Editing an antibody Fv against a CBS domain-containing protein

The target is a CBS domain-containing protein from Sulfolobaceae: MKLKDVFNNTRPIRIARHTSLSEALERMDKQGVKFALIVDDSKGEEIIGIVTRSIILSSLGKGISQNEPVSKVMIKNVITINGEEDLIDTFMFMMKNNITHLLAINENGKIIGVVTLRDVLSAINKECERDID

The starting Fv, with its heavy chain (HC) and light chain (LC) each numbered sequentially: VH: QVQLQESGPGLVKPSETLSLTCSVSGGLSPEAYYTWIRQPPGKGLEWVGYIFNFEIPEYNPSLKSRITISVAPSKNHFSLELTSMTAADTAVYYCARGDAGVRHPFDYWGQGTLVTVSS VL: DIVMTQSPVSLPVTPGEPASISCNSSQSLLDEDGQILLDWYLQKPGQSPKLMIYLASVQYFGVPDRFSGSGSGTDFTLKISRVEAEDVGVYYCMQNVQRPYTFGPGTRVDIK

Predicted complex (target, then binder):
Amino acid sequence: MKLKDVFNNTRPIRIARHTSLSEALERMDKQGVKFALIVDDSKGEEIIGIVTRSIILSSLGKGISQNEPVSKVMIKNVITINGEEDLIDTFMFMMKNNITHLLAINENGKIIGVVTLRDVLSAINKECERDID
Amino acid sequence: QVQLQESGPGLVKPSETLSLTCSVSGGLSPEAYYTWIRQPPGKGLEWVGYIFNFEIPEYNPSLKSRITISVAPSKNHFSLELTSMTAADTAVYYCARGDAGVRHPFDYWGQGTLVTVSS
Amino acid sequence: DIVMTQSPVSLPVTPGEPASISCNSSQSLLDEDGQILLDWYLQKPGQSPKLMIYLASVQYFGVPDRFSGSGSGTDFTLKISRVEAEDVGVYYCMQNVQRPYTFGPGTRVDIK
Repeated sequence: MKLKDVFNNTRPIRIARHTSLSEALERMDKQGVKFALIVDDSKGEEIIGIVTRSIILSSLGKGISQNEPVSKVMIKNVITINGEEDLIDTFMFMMKNNITHLLAINENGKIIGVVTLRDVLSAINKECERDID
Repeated sequence: QVQLQESGPGLVKPSETLSLTCSVSGGLSPEAYYTWIRQPPGKGLEWVGYIFNFEIPEYNPSLKSRITISVAPSKNHFSLELTSMTAADTAVYYCARGDAGVRHPFDYWGQGTLVTVSS
Repeated sequence: DIVMTQSPVSLPVTPGEPASISCNSSQSLLDEDGQILLDWYLQKPGQSPKLMIYLASVQYFGVPDRFSGSGSGTDFTLKISRVEAEDVGVYYCMQNVQRPYTFGPGTRVDIK
């Protein structure tokens, strides 16, 4: 099973780095997406981070003000992976390097989604369940 | 797999303009940083510049008055023009792709093309 | 411009032994978001450079486990836990914290 098979047609949305946590969450909920790319508009919208709905909610639960910029809580070390890579090899790579979030790209360098360690584990578990037959 | 390939003249006369093209198999993406890096014979690597989002270049300040980097997305290639060539510009010129991730690590490189400036 | 230096200039090795390469920068490679913006590239004989490590310590996908990177501030190290014949070449560090991006002068790793 390839990494690209774990997520399906998730279109990234882009949120400016200074956008508040509450606005970021609202935009993500309105668009029905689980993640957003954080960009720095001073450099033509260079990608500087990733947030997920879970990251924002966890930050609010820890008492971080909803008025804080999304860049305060984002995953800053954006690491890419080719969506054609094997699911188990991807899991091993993430564990070896303490990576919880990957930016999936296709062979052309186009962003095709964000994959979490939980997504990879869930997909591995589903694959094991199908092996019973 | 993505493959990058440089093409252009191997010999350029002093004061003339170098024009190189890099073809990118599978096409170009606005999220990538299409990059030129050069290496004088027997020496180290020098970042020449890149172009992001097909239209936002960044150039090495030491060269920026002489550099133009451009993209032809419909032709799957990007180009380097370097004016007023001198012997100091003799080098292997590499094209490379910068990753969409943090600070665009150069994940794919062309094989390089030697450009010699004749004396 | 950030000046990058490397030591040693040349590192003769015996297969199976460890190797260590140092890279130093003239100023901190820590960005405003706390990330360490240091890459390592290997240029094998007759080939173009290849990305080995980025963010000082993250192995590029598919890079063998024997390669590791570490360091902070201005002092960085690439280690090869057990050198193999295919590891020969010139290793370059590069900073990408500010433009122009600058490379170290290279460390040549070769078999004794």

All structures and binding effects here are computed predictions, and experiments might show something different.

Variant 1. HC Leu28Asn/LC Phe61Leu changes a leucine that grazes target Asn108 and a CDR-L2 ring resting against target Ile81, Glu85, Asp89 and Phe93. At a quick look, the pair seems to hurt predicted binding badly, so the starting design remains the running best. No reliable binding pose emerges; perhaps leucine cannot cover the patch as the flat ring does.

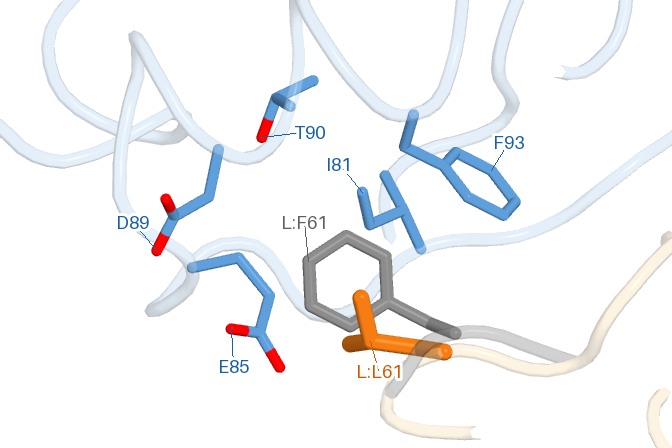
LC Phe61Leu is overlaid on the earlier pose near target Ile81, Glu85, Asp89 and Phe93, with the old side chain gray, the new one orange and target residues blue. Dashes in these pictures mark polar contacts in a single prediction; the text follows the consensus of the predictions, so the two can differ.

Variant 2. HC Arg97His/LC Tyr54Leu alters a CDR-H3 arginine hydrogen-bonded to the backbone of target Glu107 and a framework tyrosine lying on target Ile79. It would seem that these edits leave predicted affinity lower. The histidine finds no lasting contact, the leucine only brushes target Ile79, and HC Ser29 and LC Gln35 also lose contacts. Both replacements may be too short.

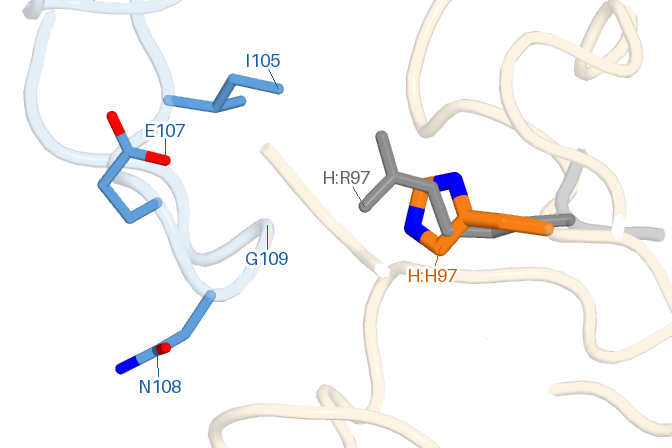
HC Arg97His is shown with target Glu107 and Asn108.

Variant 3. HC Val102Glu/LC Gln35Ser changes two residues on one target loop. The CDR-H3 valine touches target Asn77 and pairs backbones with Val78, while the CDR-L1 glutamine hydrogen-bonds to the target backbone at Lys76 and Asn77. For modelled binding, the combination is very harmful. The Fv cannot be placed with confidence, possibly because a charge is costly in the valine's snug site and serine lacks glutamine's reach.

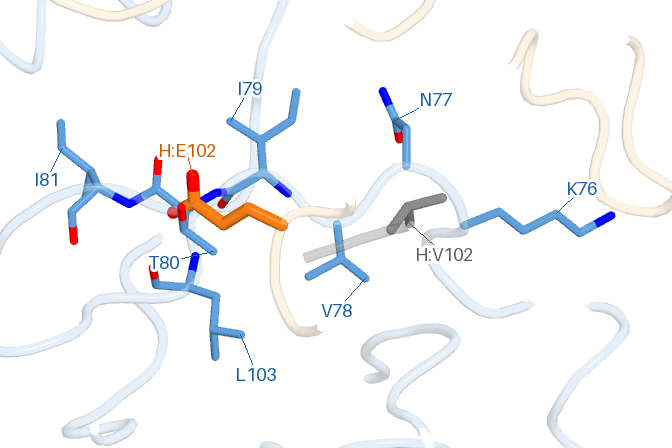
HC Val102Glu is overlaid on the earlier pose beside target Asn77 and Val78.

Variant 4. LC Gln35Asp/LC Phe61Tyr replaces the glutamine at target Lys76 and Asn77 and the ring at target Ile81 and Phe93. Here computed binding goes down sharply, with no dependable pose. Aspartate cannot donate the glutamine's hydrogen bonds, and tyrosine's hydroxyl may crowd its site.

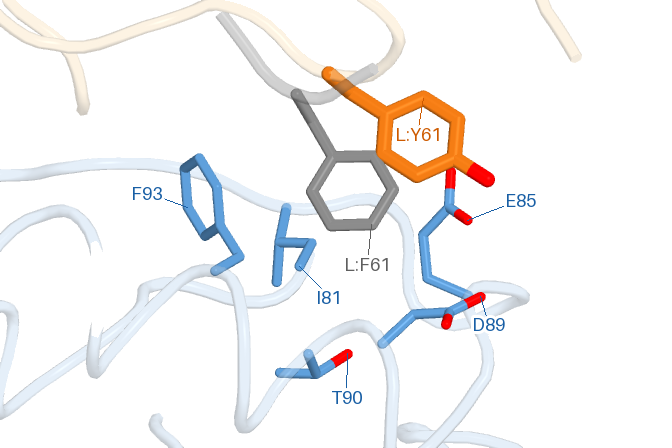
LC Phe61Tyr is overlaid on the earlier pose near target Ile81, Asp89 and Phe93.

Variant 5. HC Glu31Asp/LC Glu32Arg changes two glutamates. The first, in CDR-H1, forms a salt bridge with target Arg14 and touches Ile111; the second, in CDR-L1, skims target Arg17. The pair seems to help predicted binding greatly and becomes the running best. HC Asp31 keeps the old contacts and adds a hydrogen bond to the backbone of target Ile111. LC Arg32 pairs with target Asp40, despite lying against the like-charged Arg17. Elsewhere, HC Val102 reaches target Ile48 and HC Arg103 forms a salt bridge with target Glu46. The shorter acid may seat its loop more closely, but either edit could drive the gain.

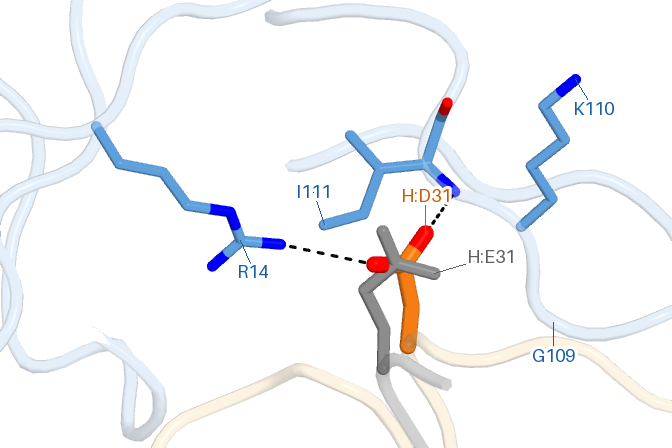
HC Glu31Asp is shown with target Arg14 and Ile111.

Variant 6. HC Ser29Asp/HC Phe52His alters a serine against target Gly109 and Lys110 and a CDR-H2 ring just reaching target Glu45. It would seem that modelled affinity ends up much lower. With no trustworthy pose, contacts cannot explain the drop.

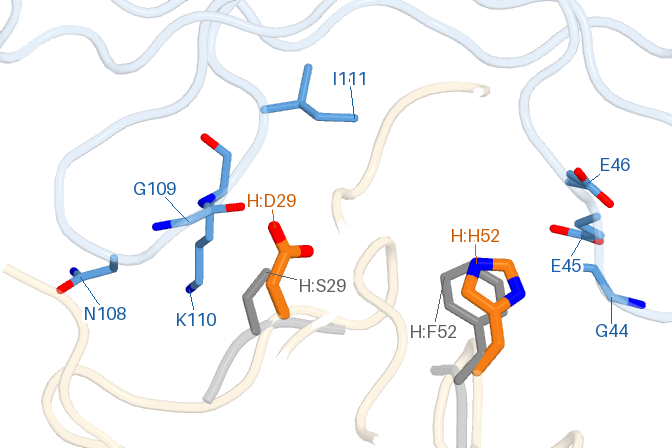
HC Ser29Asp/HC Phe52His is shown with target Glu45, Gly109 and Lys110.

Variant 7. HC Pro30Asp/HC Ala100Ser replaces a CDR-H1 proline with no stable target contact and a CDR-H3 alanine on target Ile111. For predicted binding, this is strongly harmful. The aspartate gains a salt bridge with target Lys110, but the serine only skims a largely nonpolar patch including target Leu103, Ile105 and Ile111. A poorly accommodated hydroxyl, or the loss of proline's rigidity, may outweigh the new bridge.

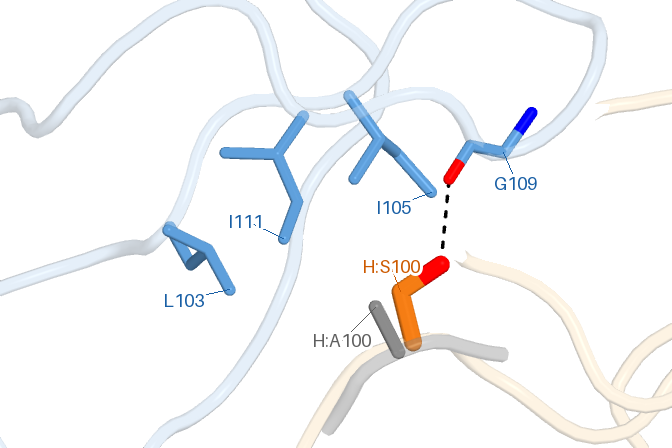
HC Ala100Ser is shown with target Leu103, Ile105 and Ile111.

Variant 8. HC Asp31Met/HC Phe52His changes the acid bonded to target Arg14 and Ile111 and the ring near target Glu45. Computed binding falls steeply, and the Fv sits differently. The methionine lies against target residues 47 to 50 and 76 to 78, while the histidine touches target Glu46 and bonds to the Ile47 backbone. Losing the aspartate plausibly releases an anchor of the earlier pose.

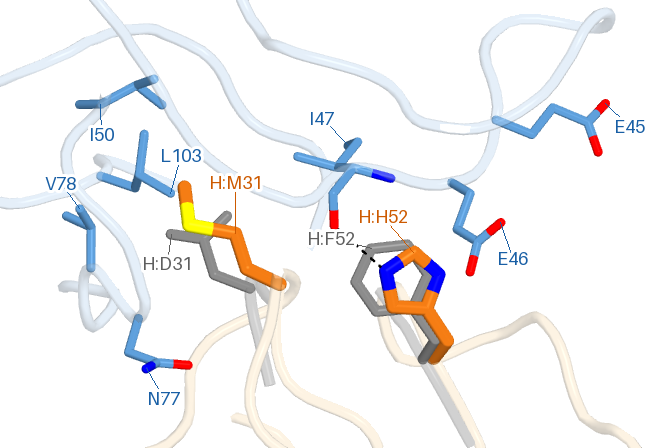
HC Asp31Met/HC Phe52His is shown near target Glu46, Ile47 and Val78, with the old binder overlaid on the new pose.

Variant 9. HC Arg97Ser/LC Phe61Leu swaps the arginine bonded to target Glu107 and the ring on target Ile81 and Phe93. The pair seems to hurt predicted binding severely. No clear pose forms, perhaps because smaller side chains loosen two separate attachment points.

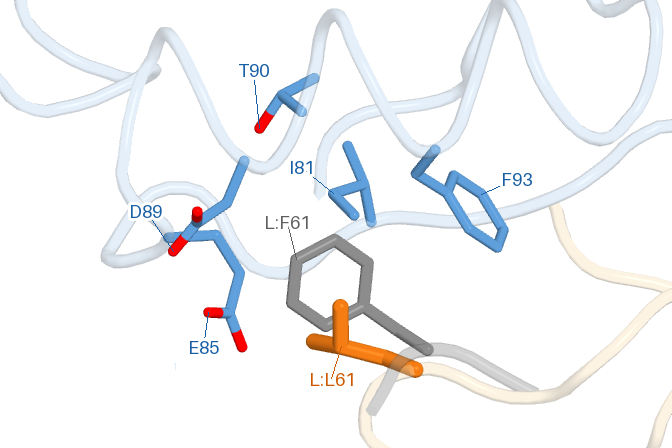
LC Phe61Leu is overlaid on the earlier pose beside target Ile81 and Phe93.

Variant 10. HC Arg97Lys/LC Gln35Tyr changes residues that hydrogen-bond to the target backbone at Glu107 and Asn77, respectively. These edits would seem to leave computed affinity far lower, and the placement is uncertain. Lysine keeps the charge but may miss arginine's bonding geometry, while tyrosine may be too bulky.

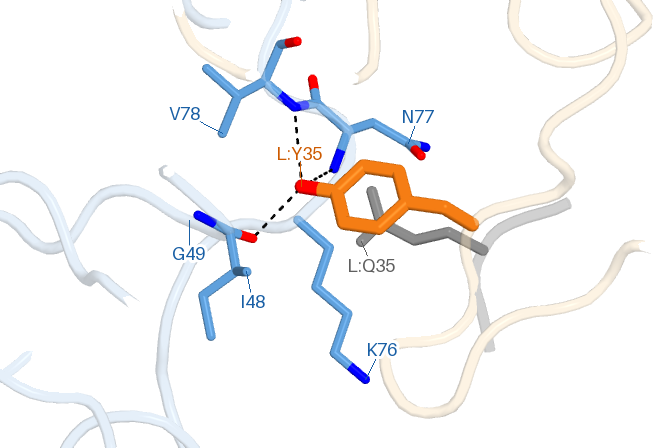
LC Gln35Tyr is shown with target Lys76 and Asn77.

Variant 11. HC Val102Asn/LC Phe61Ile replaces the valine on target Ile48, Asn77 and Val78 and the ring on target Ile81, Glu85, Asp89 and Phe93. For modelled binding, the pair is very damaging. The asparagine shifts to target Ile79 and Thr80, bonding to the latter but giving up the backbone pairing with Val78. The isoleucine misses target Asp89, and LC Leu55 loses its packing. The new hydrogen bonds apparently cannot repay these losses.

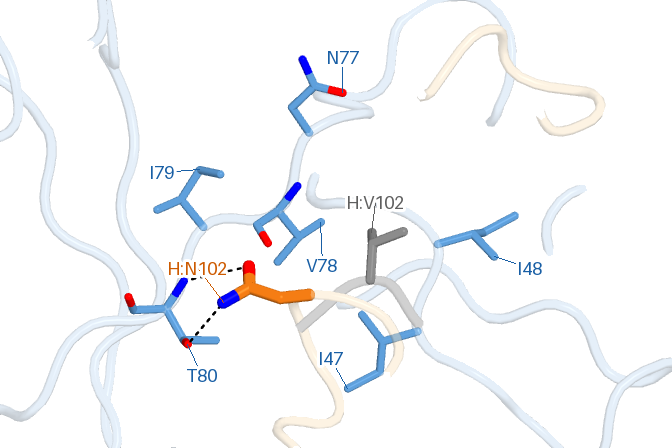
HC Val102Asn is shown with target Val78, Ile79 and Thr80.

Variant 12. HC Gly101Ser/LC Phe61Tyr alters a CDR-H3 glycine grazing target Val78 and Thr80, along with the ring on target Ile81 and Phe93. Predicted binding goes down markedly, without a credible pose. Both edits add a hydroxyl where space may be scarce.

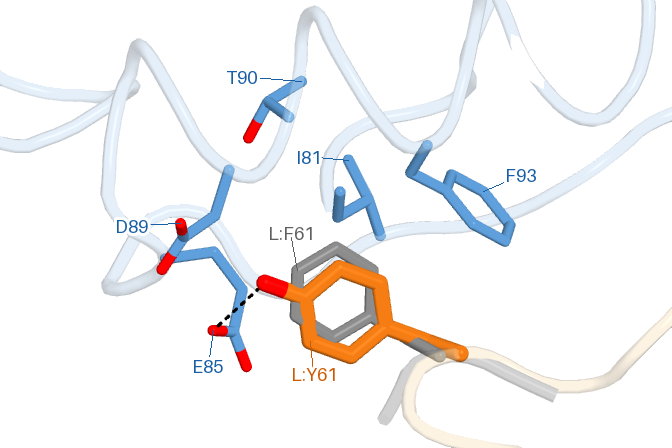
LC Phe61Tyr is shown with target Ile81, Glu85 and Phe93.

Variant 13. HC Arg103Ile/LC Phe61Tyr combines the same ring edit with a change to the CDR-H3 arginine paired with target Glu46. This seems to hurt computed binding greatly. The pose is unresolved, though isoleucine's inability to form a salt bridge probably contributes.

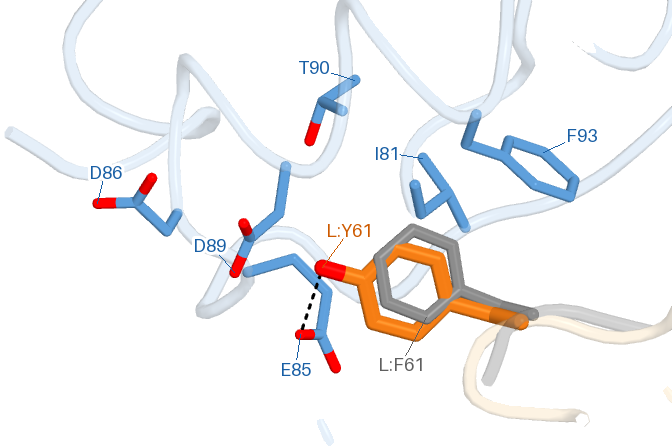
LC Phe61Tyr is shown with target Glu85, Asp86, Asp89 and Phe93.

Variant 14. HC His104Lys/LC Leu55Ser changes a CDR-H3 histidine brushing target Glu46 and a CDR-L2 leucine against target Asn77 and Ile79. It would seem that predicted affinity ends up lower. The lysine gains a salt bridge with target Glu46, but the serine holds no contact, and HC Val102 lets go of target Asn77 and Val78. The leucine's nonpolar bulk may help keep this loop seated.

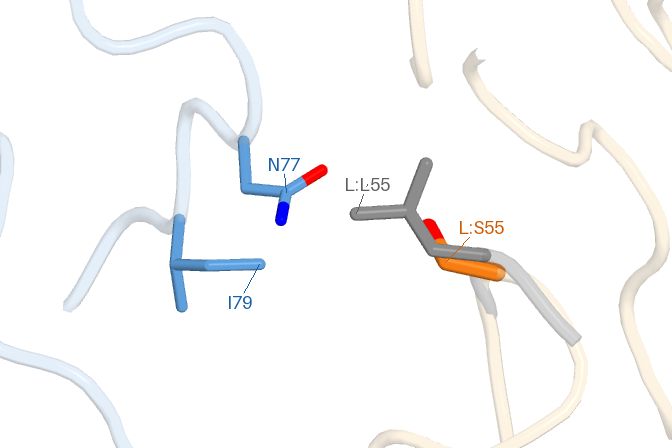
LC Leu55Ser is shown with target Asn77 and Ile79.

Variant 15. HC Phe52Arg/HC Gly101Asp replaces the ring near target Glu45 and the glycine near target Val78 and Thr80. For modelled binding, this is highly detrimental. No convincing pose appears; one possibility is that the glycine's site has no room for a charged side chain.

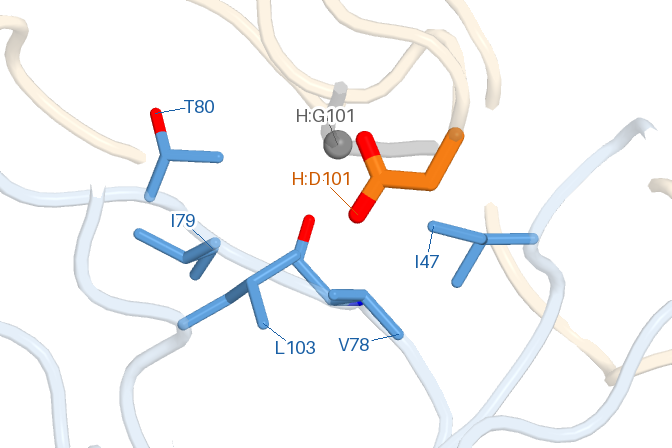
HC Gly101Asp is overlaid on the earlier pose beside target Val78 and Thr80.

Variant 16. HC Ile56Thr/HC Val102Ser changes a CDR-H2 isoleucine with no persistent contact and the valine on target Ile48, Asn77 and Val78. Predicted binding goes up, making this the running best. The serine keeps the backbone pairing with target Val78 and adds hydrogen bonds to the target backbone at Lys76 and Val78, while the threonine merely grazes target Lys43. A small hydroxyl may fit where the larger glutamate and asparagine do not, although the serine's effect is not isolated.

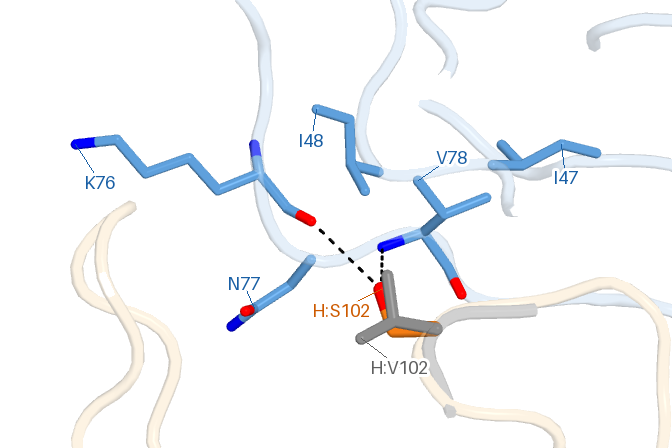
HC Val102Ser is shown with target Lys76, Asn77 and Val78.

Variant 17. HC Tyr33Phe/LC Gln59Val alters a CDR-H1 tyrosine skimming target Glu46 and a CDR-L2 glutamine hydrogen-bonded to target Lys96 and, through its backbone, Asn97. The pair seems neutral for predicted binding and is not carried forward. The phenylalanine settles against target Glu46, and the valine rests on target Lys96 while keeping the backbone bond. Added packing may offset the lost hydrogen bond.

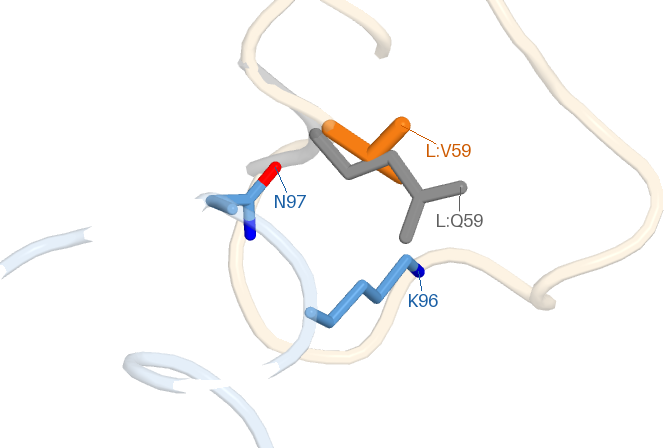
LC Gln59Val is shown with target Lys96 and Asn97.

The overall best is variant 16, which carries HC Glu31Asp/HC Ile56Thr/HC Val102Ser/LC Glu32Arg. Its interface is modelled with confidence, and it is predicted to bind far better than the starting design.

Its sequence: VH: QVQLQESGPGLVKPSETLSLTCSVSGGLSPDAYYTWIRQPPGKGLEWVGYIFNFETPEYNPSLKSRITISVAPSKNHFSLELTSMTAADTAVYYCARGDAGSRHPFDYWGQGTLVTVSS VL: DIVMTQSPVSLPVTPGEPASISCNSSQSLLDRDGQILLDWYLQKPGQSPKLMIYLASVQYFGVPDRFSGSGSGTDFTLKISRVEAEDVGVYYCMQNVQRPYTFGPGTRVDIK

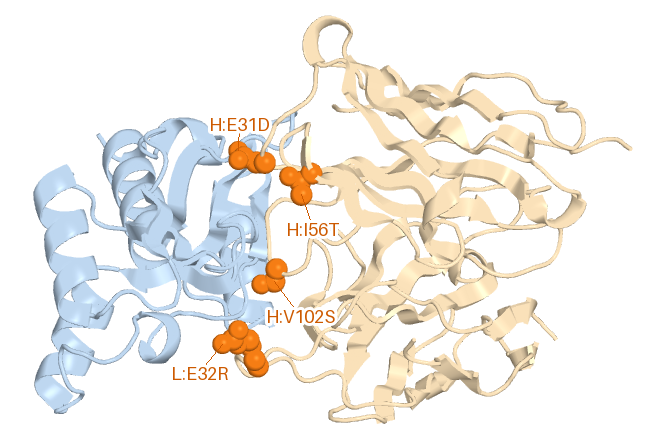
The whole final complex is shown with the target pale blue, the binder pale orange and side chains that differ from the start as orange spheres.

Because the edits come in pairs, this target's preferences at single positions are inferences. The predictions favor a short acid at HC 31, which in the final design pairs with target Arg11 and Arg14 and bonds to the Ile111 backbone. They favor a small residue at HC 102, particularly a serine that can bond to the target backbone at Lys76 and Val78, with compact HC Ala100 and Gly101 beside it. Arginine appears to suit HC 97 and HC 103, reaching target Glu107 and Glu46, respectively. On the light chain, they favor Phe61 against target Ile81 and Phe93, Leu55 against target Asn77 and Ile79, and Gln35 against target Lys76 and Asn77.

The predictions argue against replacing LC Phe61, even with tyrosine, putting acids at HC 101 or 102, and gaining a salt bridge at the expense of established nonpolar packing or backbone hydrogen bonds.